# Fitting an antibody to a cupin barrel

A site that mixes hydrophobic strands with polar loops poses a chemical problem: a binder must cover the nonpolar surface without stranding the charged and hydrogen-bonding groups around it. The target here, a Cupin 2 conserved barrel domain protein from Gordonia, presents such a site to an antibody Fv. All structures and outcomes below come from computational prediction rather than measurement, and real binding may differ.

Target sequence: MDSTSLPALVDELLSTAHSARSGRAAHTLHGNSHNKLRQTVIALTAGSVLAEHQGPGEATLHVLRGHVTLTAGDQSAVGIDGDVLSVPLERHELSAQHDSAVLLTVVKDGW

Starting design: VH: EVQLVQSGAEVKKPGASVKVSCKASGYTFTDHPMHWVRQAPGQGLEWIGGIDPKRGKPKYRQKFQGRVTMTADTSTSTVYMELSSLRSEDTAVYYCARTDMFVEGLIFYDAIAVWGQGTLVTVSS VL: DVQVTQSPSSLSASVGDRVTITCRSSQSIDYYDPSSSLSWYLHKPGKAPQLLIYEISYLFSGVPDRFSGSGSGTDFTLTISSLQPEDFATYYCMQEVRGRYTFGQGTKVEIK

Here is the predicted structure of the unmutated complex.
């Protein structure tokens, strides 16, 4: 049984994201290729964009810190600290207006 | 750093069984499914099956069902494949291979990315 | 089980050529169903196979950008924009469906 401090992880990932050319960093909290449930924390520096080519299936985004916008076609949703966004099936992108971190939860039917 | 090291070549007669081992190192063994893939002389790659080492639960290609057994020993970080009732057509190089997980954007993808060196199994009378 | 068919079975090419290999699957890869995926591998005699591309179009770490993948539904392609001496090998597509894998029969790329 493991525990991870999300506030501490977010601090670490944002520091890493600022050093990265992409402006982002991630750390998988739960799951691997033989798990259905998978969870990753993603940090984005202000102004960074995470483009998505395909929908992830059943997924949610928990905003741990900051201000993000999830856009699919002509629709968008804003998330700030503590908000949960449902990830749409169609193509979408995630942008950060401030230094931000989100917890992505996905169900992937594999093993 | 991640390594899959397989047992040595085997020569068997038709009707016998062979058990090939694959010892993993450099990662958390139970975090990644392990697969077995073979290539017979002059043939393409053929997936035989795979095992989830955490649950010890295998999946097999239908044509091998009943002849193949895959097991995992977490104490030694080793996966085994046993193929019984051997025929000359089972002569092949057998590879173990690990599935990796990739994250692109908001999506997780799985693919076989790390391979063992291969084990030649020869079945001849 | 899923059937995966590659075309051509073999081809001859010169260094610098553009090479295209196609892969057709009996089961569609839906854009919203993450239970399946398509990958490309390179295999040389005496060596283990090597991952080139995962999920249709993403290059595996260390793979040169002359390799690209595309496709949707049941039809997929691997393209080598300018063939190099080290690219003479057999290429396989592979479809994964719910932890089960099927390789195409392979495409051998030979020096002309």
């Amino acid at each position: 049984m493991d525990s991870t401090s999300l506030p501490a992880l977010v601090d670490e990932l944002l520091s890493t994201a600022h050093s990265a050319r992409s402006g982002r960093a991630a750390h998988t909290l739960h799951g691997n290729s033989h798990n259905k449930l998978r969870q990753t924390v993603i940090a984005l520096t202000a102004g960074s964009v995470l483009a998505e080519h395909q929908g992830p299936g059943e997924a949610t985004l928990h905003v741990l810190r900051g201000h993000v916008t999830l856009t699919a076609g002509d629709q968008s949703a804003v998330g700030i600290d503590g908000d949960v966004l449902s990830v749409p099936l169609e193509r979408h992108e995630l942008s950060a207006q401030h230094d931000s971190a989100v917890l992505l939860t996905v169900v992937k039917d594999g093993w | 750093e991640v390594q899959l090291v397989q047992s040595g070549a085997e020569v068997k007669k038709p009707g016998a069984s062979v058990k090939v081992s694959c010892k993993a190192s450099g990662y958390t063994f139970t975090d990644h499914p392990m697969h077995w893939v073979r290539q017979a002389p002059g043939q393409g790659l053929e997936w035989i099956g795979g095992i989830d080492p955490k649950r010890g639960k295998p999946k097999y290609r239908q044509k091998f069902q009943g002849r193949v057994t895959m097991t995992a020993d977490t104490s030694t970080s080793t996966v085994y494949m046993e193929l019984s009732s051997l025929r000359s057509e089972d002569t092949a190089v057998y590879y173990c291979a690990r599935t990796d997980m990739f994250v692109e954007g908001l999506i997780f993808y799985d693919a076989i990315a790390v391979w063992g060196q291969g084990t030649l199994v020869t079945v001849s009378s | 089980d899923v059937q995966v068919t590659q075309s051509p079975s073999s081809l001859s090419a010169s260094v610098g050529d553009r090479v295209t290999i196609t892969c057709r699957s009996s089961q569609s890869i839906d854009y919203y169903d993450p239970s399946s995926s398509l990958s490309w591998y390179l295999h040389k005699p005496g060596k283990a196979p090597q991952l080139l591309i995962y999920e249709i179009s993403y290059l595996f770490s260390g793979v040169p950008d002359r390799f690209s993948g595309s496709g949707s539904g049941t039809d997929f392609t691997l393209t080598i924009s300018s063939l190099q001496p080290e690219d003479f090998a057999t290429y396989y597509c592979m479809q994964e469906v719910r932890g089960r894998y099927t390789f195409g029969q392979g495409t051998k790329v030979e020096i002309k």

Binder residues carry the prefix H: for the heavy chain or L: for the light chain, and target residues carry none. Numbering is sequential along each chain and follows no antibody scheme. Each variant is built on the running best, initially the starting design, and compared with it.

## The surface around Ser33, His34 and Arg38

The first variant, H:p.Asp110Gln, alters a CDR-H3 aspartate that rests against Ser33 and forms a salt bridge with Arg38. For the binder carrying it, the predicted association with the target is disfavored relative to the running best. No reliable bound structure emerges, so the glutamine's contacts are unknown. A neutral amide probably cannot replace the carboxylate's attraction to arginine, and the aspartate stays.

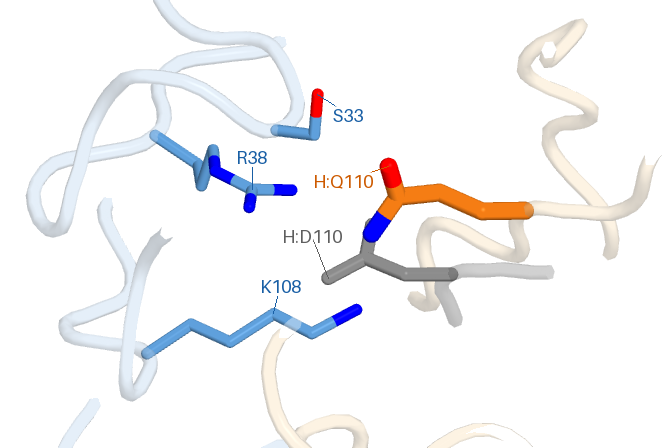
H:p.Asp110Gln, with the old side chain in gray, the new one in orange and target residues Ser33, Arg38 and Lys108 in blue. The close-ups each come from a single predicted structure, whose polar contacts are dashed; some don't hold up in repeat predictions, and the text doesn't count them.

In CDR-H1, H:p.Pro33Ser replaces a proline lying against the target's Ser33, His34 and Trp111. In terms of predicted binding, it is neither a gain nor a loss. The serine keeps the Trp111 contact and hydrogen bonds to Ser33 through its backbone, but packs less extensively, while L:Pro34 no longer packs against Lys108. The new bond may offset the lost packing. The running best is unchanged.

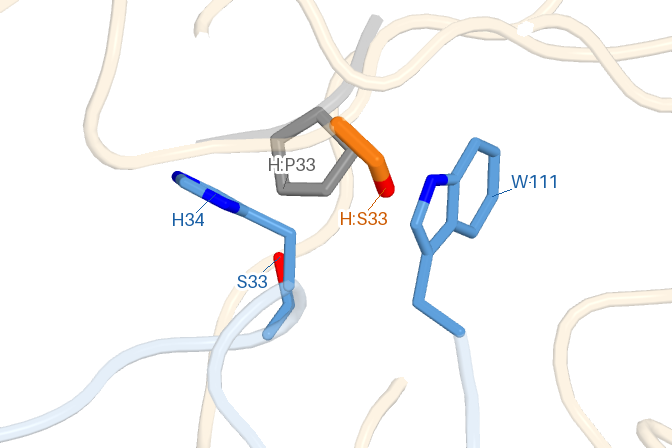
H:p.Pro33Ser beside target residues Ser33, His34 and Trp111.

The variant H:p.Asp52Asn + H:p.Lys59Met changes CDR-H2, where the aspartate hydrogen bonds to His34 and touches both it and Trp111, and the lysine lies along Trp111. When introduced into this binder, the pair is predicted to impair binding and is set aside. The complex is too uncertain to reveal new contacts. Asparagine may be a poorer partner for the histidine, but neither mutation is tested alone.

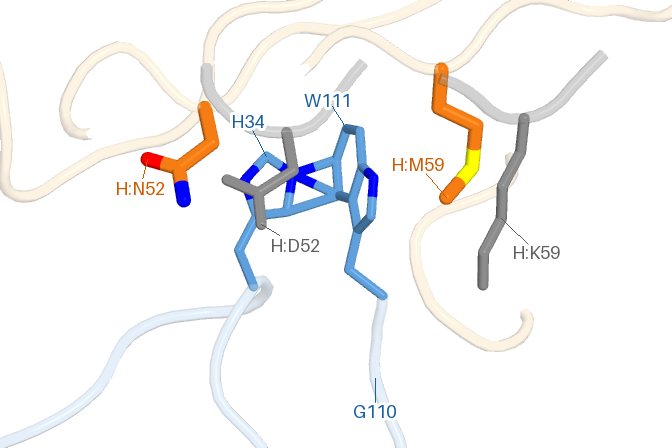
H:p.Asp52Asn + H:p.Lys59Met with target residues His34, Gly110 and Trp111.

In CDR-H3, H:p.Thr99Gln + H:p.Phe108Asp replaces a threonine touching Ser33 and a phenylalanine that lies against Arg38, Thr40 and Val106, its backbone hydrogen bonded to Lys108. Introduce both and what you get is a decline in computed binding, so neither is kept. No dependable placement is found. Putting a short, charged side chain where a ring covered the strands is a plausible cost, although the longer glutamine could also contribute.

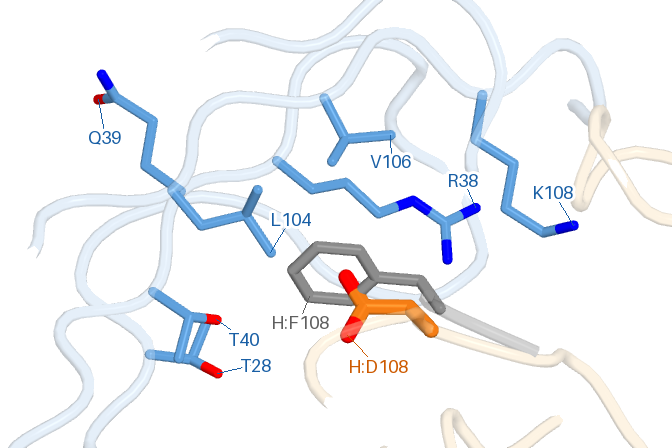
H:p.Phe108Asp, with the variant laid onto the earlier design's pose, near target residues including Arg38, Thr40, Val106 and Lys108.

## CDR-H1 and CDR-H2 against the target's loops

H:p.His32Tyr enlarges a residue that only grazes Ser33. The mutation is predicted to weaken binding to the target, and the histidine stays. The tyrosine variant cannot be positioned with confidence, and so faint an original contact does not explain the loss.

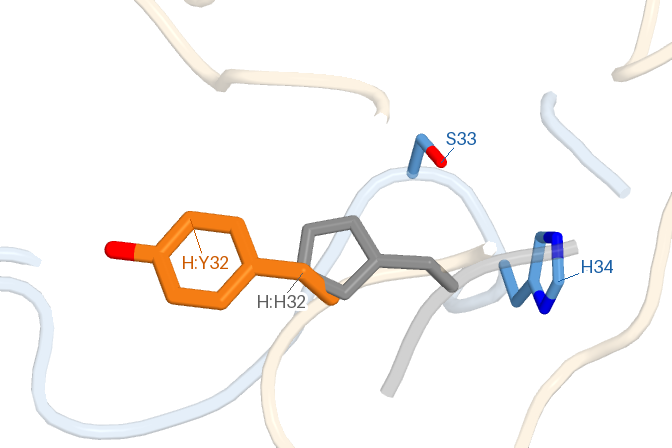
H:p.His32Tyr next to target residues Ser33 and His34.

H:p.Arg55Gln removes a positive charge at the fringe of His34 and Asn35. For the binder carrying it, the modelled association is on par with the running best. The glutamine makes no lasting contact with the target, which suggests that this position contributes little in this design. It is not carried forward.

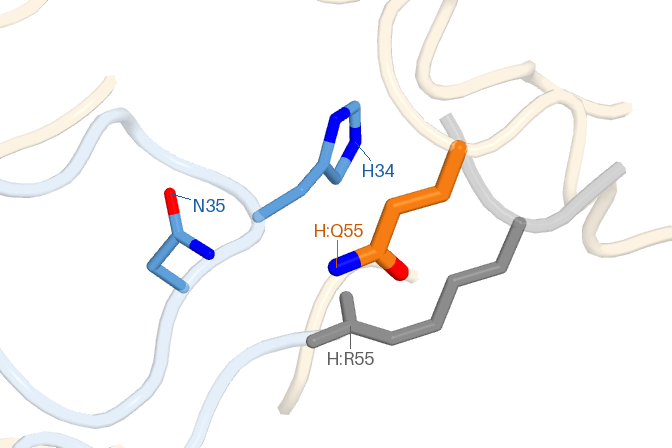
H:p.Arg55Gln near target residues His34 and Asn35.

H:p.Pro33Ile returns to the proline that meets Ser33, His34 and Trp111. In terms of predicted binding, it is an improvement, and the variant becomes the running best. Isoleucine preserves that packing and adds a backbone hydrogen bond to Ser33. Elsewhere, H:Lys57 gains a hydrogen bond to the Trp111 backbone, while the backbone bonds from H:Asp31 to Asn32 and from L:Pro34 to Lys108 disappear, as does the contact of L:Tyr32 with Leu89.

The comparison with serine is instructive. Both replacements supply the backbone NH that proline lacks, but only isoleucine also retains the packing, and the combination probably accounts for the gain.

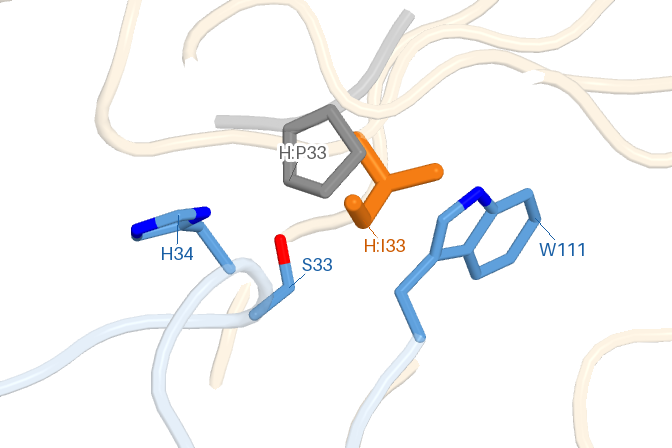
H:p.Pro33Ile among target residues Ser33, His34 and Trp111.

H:p.Gly50Ile adds a branched side chain where glycine just brushes Trp111. When introduced into this binder, it severely impairs predicted binding and is dropped. No trustworthy complex is available for inspection. Glycine's value may lie in the room it leaves, which isoleucine would take from the tryptophan or from neighboring binder residues.

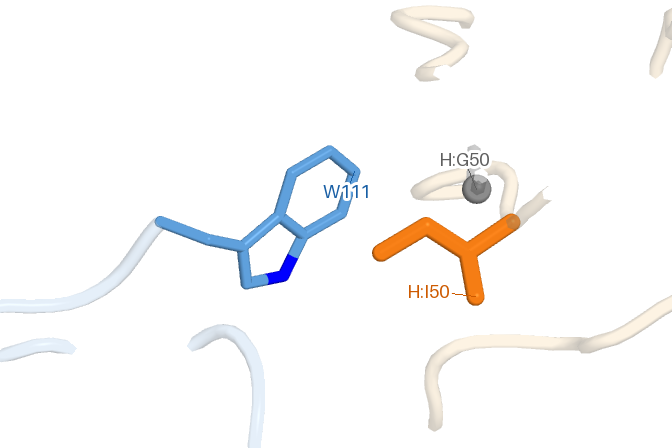
H:p.Gly50Ile beside target residue Trp111.

## The hydrophobic strands

At the tip of CDR-H3, H:p.Leu106Phe alters a leucine nestled among Leu50, Leu61, Leu94 and Leu104. Introduce it and what you get is no appreciable shift in predicted binding, so the leucine stays. The phenylalanine keeps those neighbors, reaches Ile42, Glu52, Pro56 and His92, and hydrogen bonds to Glu52 through its backbone. L:Tyr31 gains a backbone bond with Gly55 and L:Tyr32 meets Leu89 and Glu90, while H:Phe108 loses Leu104. The pocket appears to accept either hydrophobic residue, and a longer list of contacts need not mean tighter predicted binding.

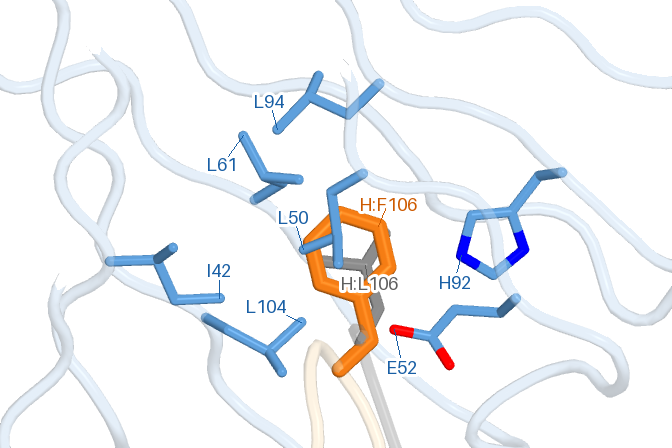
H:p.Leu106Phe with target residues Ile42, Leu50, Glu52, Leu61, His92, Leu94 and Leu104.

## Around Trp111 and Thr40

H:p.Ile33Trp puts an indole in place of the isoleucine that packs with Ser33, His34 and Trp111 and bonds to Ser33 through its backbone. The mutation greatly weakens modelled binding, and isoleucine is retained. The bound arrangement is unresolved, but the series suggests a size limit: serine underfills the space, isoleucine fits, and tryptophan is too large.

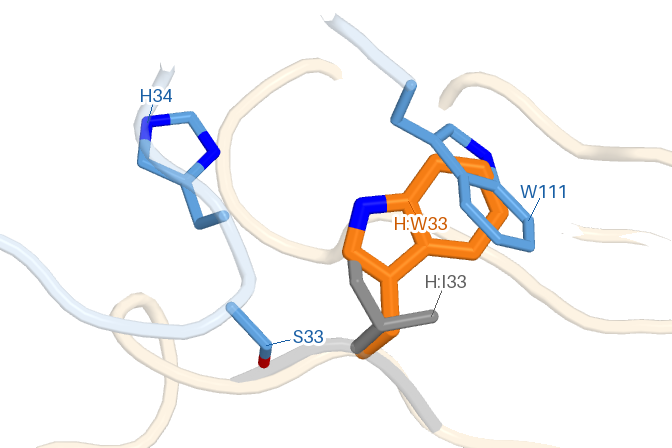
H:p.Ile33Trp, with the variant laid onto the earlier design's pose, beside target residues Ser33, His34 and Trp111.

H:p.Phe108Tyr + L:p.Gly99His changes both chains. In the running best, the phenylalanine contacts Arg38, Gln39, Thr40, Leu104 and Val106 and makes a backbone hydrogen bond to Lys108, while the CDR-L3 glycine scarcely reaches Trp111. For the binder carrying both mutations, the predicted association is favored, and this variant becomes the running best.

The tyrosine keeps most of the ring's packing and the Lys108 bond, and adds hydrogen bonds to the side chain and backbone of Thr40. The histidine settles against Gly110 and Trp111 and bonds to the Gly110 backbone. L:Tyr31 also bonds to Arg91, and L:Tyr32 touches Leu89 and Glu90. Each new residue pairs ring packing with hydrogen bonding, a likely benefit, but their contributions cannot be separated.

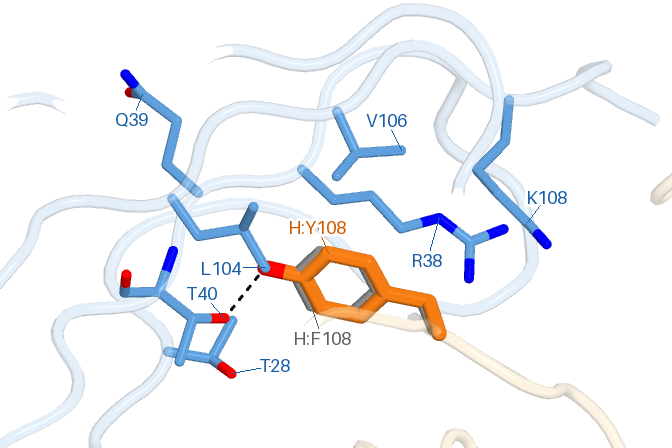
H:p.Phe108Tyr with target residues including Arg38, Gln39, Thr40, Leu104, Val106 and Lys108.

H:p.Gly105Glu + H:p.Tyr108Asp places acids at a glycine that skims Ile42 and Leu50 and at the tyrosine that covers the strands and bonds to Thr40. In terms of computed binding, the pair is a step backward from the running best and is discarded. The glutamate lies against Ala51 and Glu52. The aspartate forms a salt bridge with Arg38 and keeps the backbone bond to Lys108, but gives up Thr40, Leu104 and Val106. Among other shifts, H:Thr99 loses Ser33 and H:Met101 loses Thr28 and Gly31, while L:Tyr31 gains Gly55 and His92.

A salt bridge probably cannot repay the loss of the ring. Still, both variants with aspartate here carry a second mutation, so the cause remains an inference.

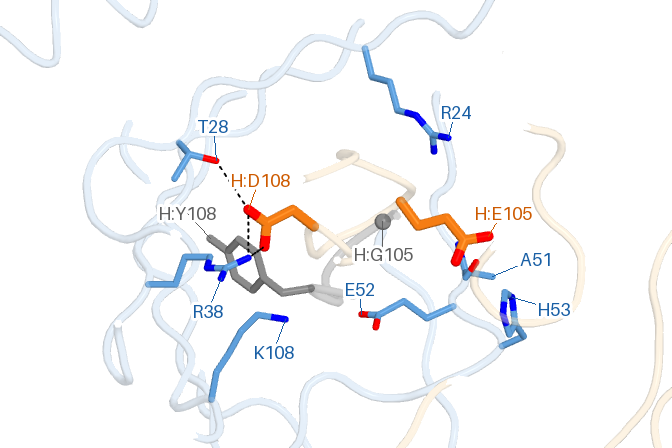
H:p.Gly105Glu + H:p.Tyr108Asp with target residues including Arg38, Ala51, Glu52 and Lys108.

## The loop from Glu52 to Pro56

H:p.Tyr109Phe removes the hydroxyl from a residue in marginal contact with Gln54. When introduced into this binder, it has essentially no effect on predicted binding and is not adopted. The phenylalanine has no persistent target partner, L:Tyr31 loses its bond to Arg91, and L:Asp33 comes near the like-charged Asp109. The hydroxyl seems dispensable in this design.

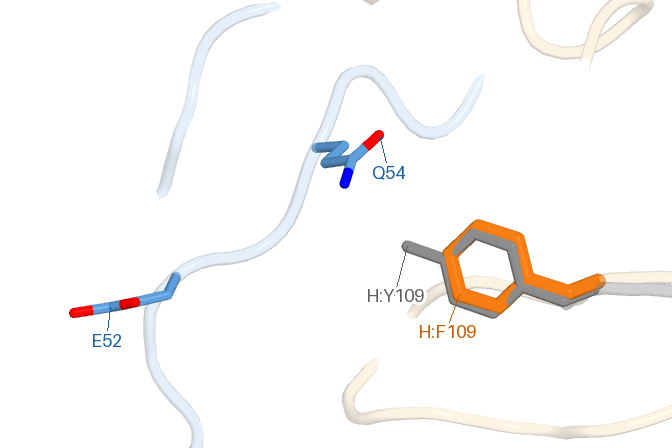
H:p.Tyr109Phe near target residues Glu52 and Gln54.

H:p.Ile107Ser substitutes a small polar residue for an isoleucine resting on Gly55 and Pro56. Introduce it and what you get is an improvement in predicted binding, making this variant the running best. The serine touches Glu52 and hydrogen bonds to the Gln54 backbone. L:Tyr31 gains contact with Gly55 but loses its bond to Arg91, H:Thr30 loses its backbone bond to His34, and H:Leu106 parts from Leu104. This loop offers polar backbone groups, which a hydroxyl probably satisfies better than a hydrocarbon can.

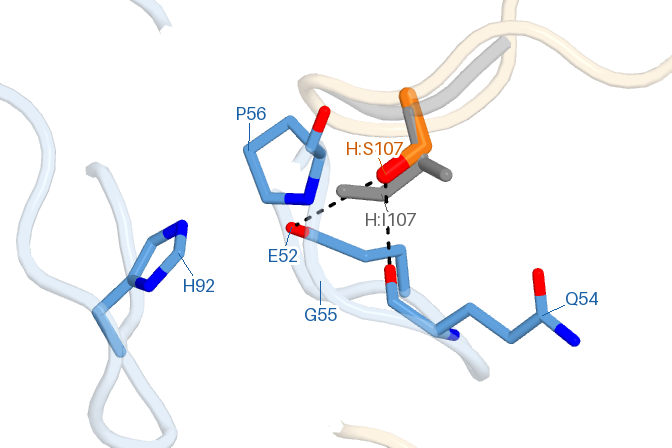
H:p.Ile107Ser with target residues Glu52, Gln54, Gly55, Pro56 and His92.

## The rim at His34

H:p.Lys54Glu reverses the charge of a CDR-H2 residue that leans on His34. The mutation leaves expected binding about unchanged, and the lysine stays. The glutamate keeps the contact and adds a hydrogen bond to His34, and the backbone bond from H:Thr30 to His34 returns. Competition from water may leave these bonds with little net value.

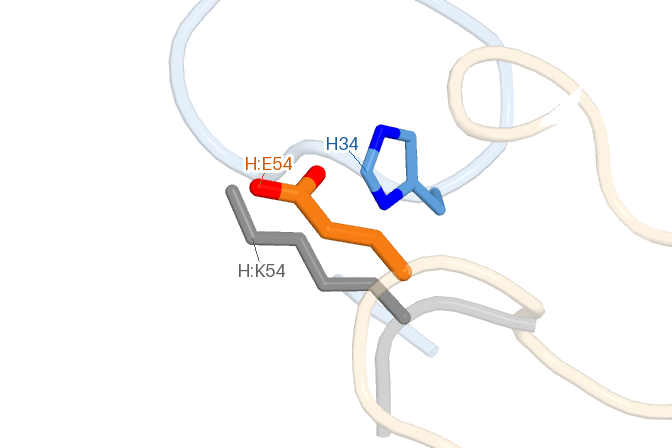
H:p.Lys54Glu beside target residue His34.

## The whole interface

The best design of the series carries H:p.Pro33Ile + H:p.Ile107Ser + H:p.Phe108Tyr + L:p.Gly99His. Its predicted binding is far better than that of the starting design, and its interface is modelled with confidence.

Final design: VH: EVQLVQSGAEVKKPGASVKVSCKASGYTFTDHIMHWVRQAPGQGLEWIGGIDPKRGKPKYRQKFQGRVTMTADTSTSTVYMELSSLRSEDTAVYYCARTDMFVEGLSYYDAIAVWGQGTLVTVSS VL: DVQVTQSPSSLSASVGDRVTITCRSSQSIDYYDPSSSLSWYLHKPGKAPQLLIYEISYLFSGVPDRFSGSGSGTDFTLTISSLQPEDFATYYCMQEVRHRYTFGQGTKVEIK

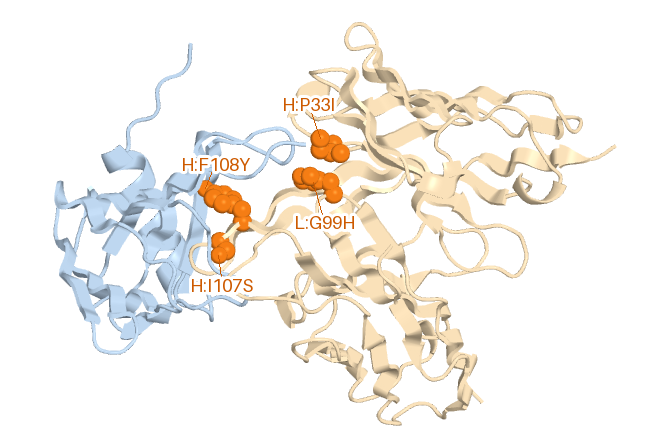
The final complex, with the target in pale blue, the binder in pale orange and the side chains that differ from the start as orange spheres.

Against the strands, the predictions favor a hydrophobic residue at H:106, either leucine or phenylalanine, and an aromatic ring at H:108. The best design has tyrosine there, bonded to Thr40, though it is assessed only together with L:His99, which meets Gly110 and Trp111. Between these CDR-H3 positions, H:107 faces the Gln54 loop and is better served by a small hydrogen-bonding side chain. H:110 favors an acid opposite Arg38.

Around Ser33, His34 and Trp111, the predictions favor a medium-sized aliphatic residue at H:33, histidine at H:32, glycine at H:50, and keeping H:Asp52 with H:Lys59. Positions H:54, H:55 and H:109 tolerate the replacements tried. The changes to avoid, on this computed evidence, are excess bulk at H:33 or H:50, loss of the charge at H:110 and, probably, an acid in place of the ring at H:108.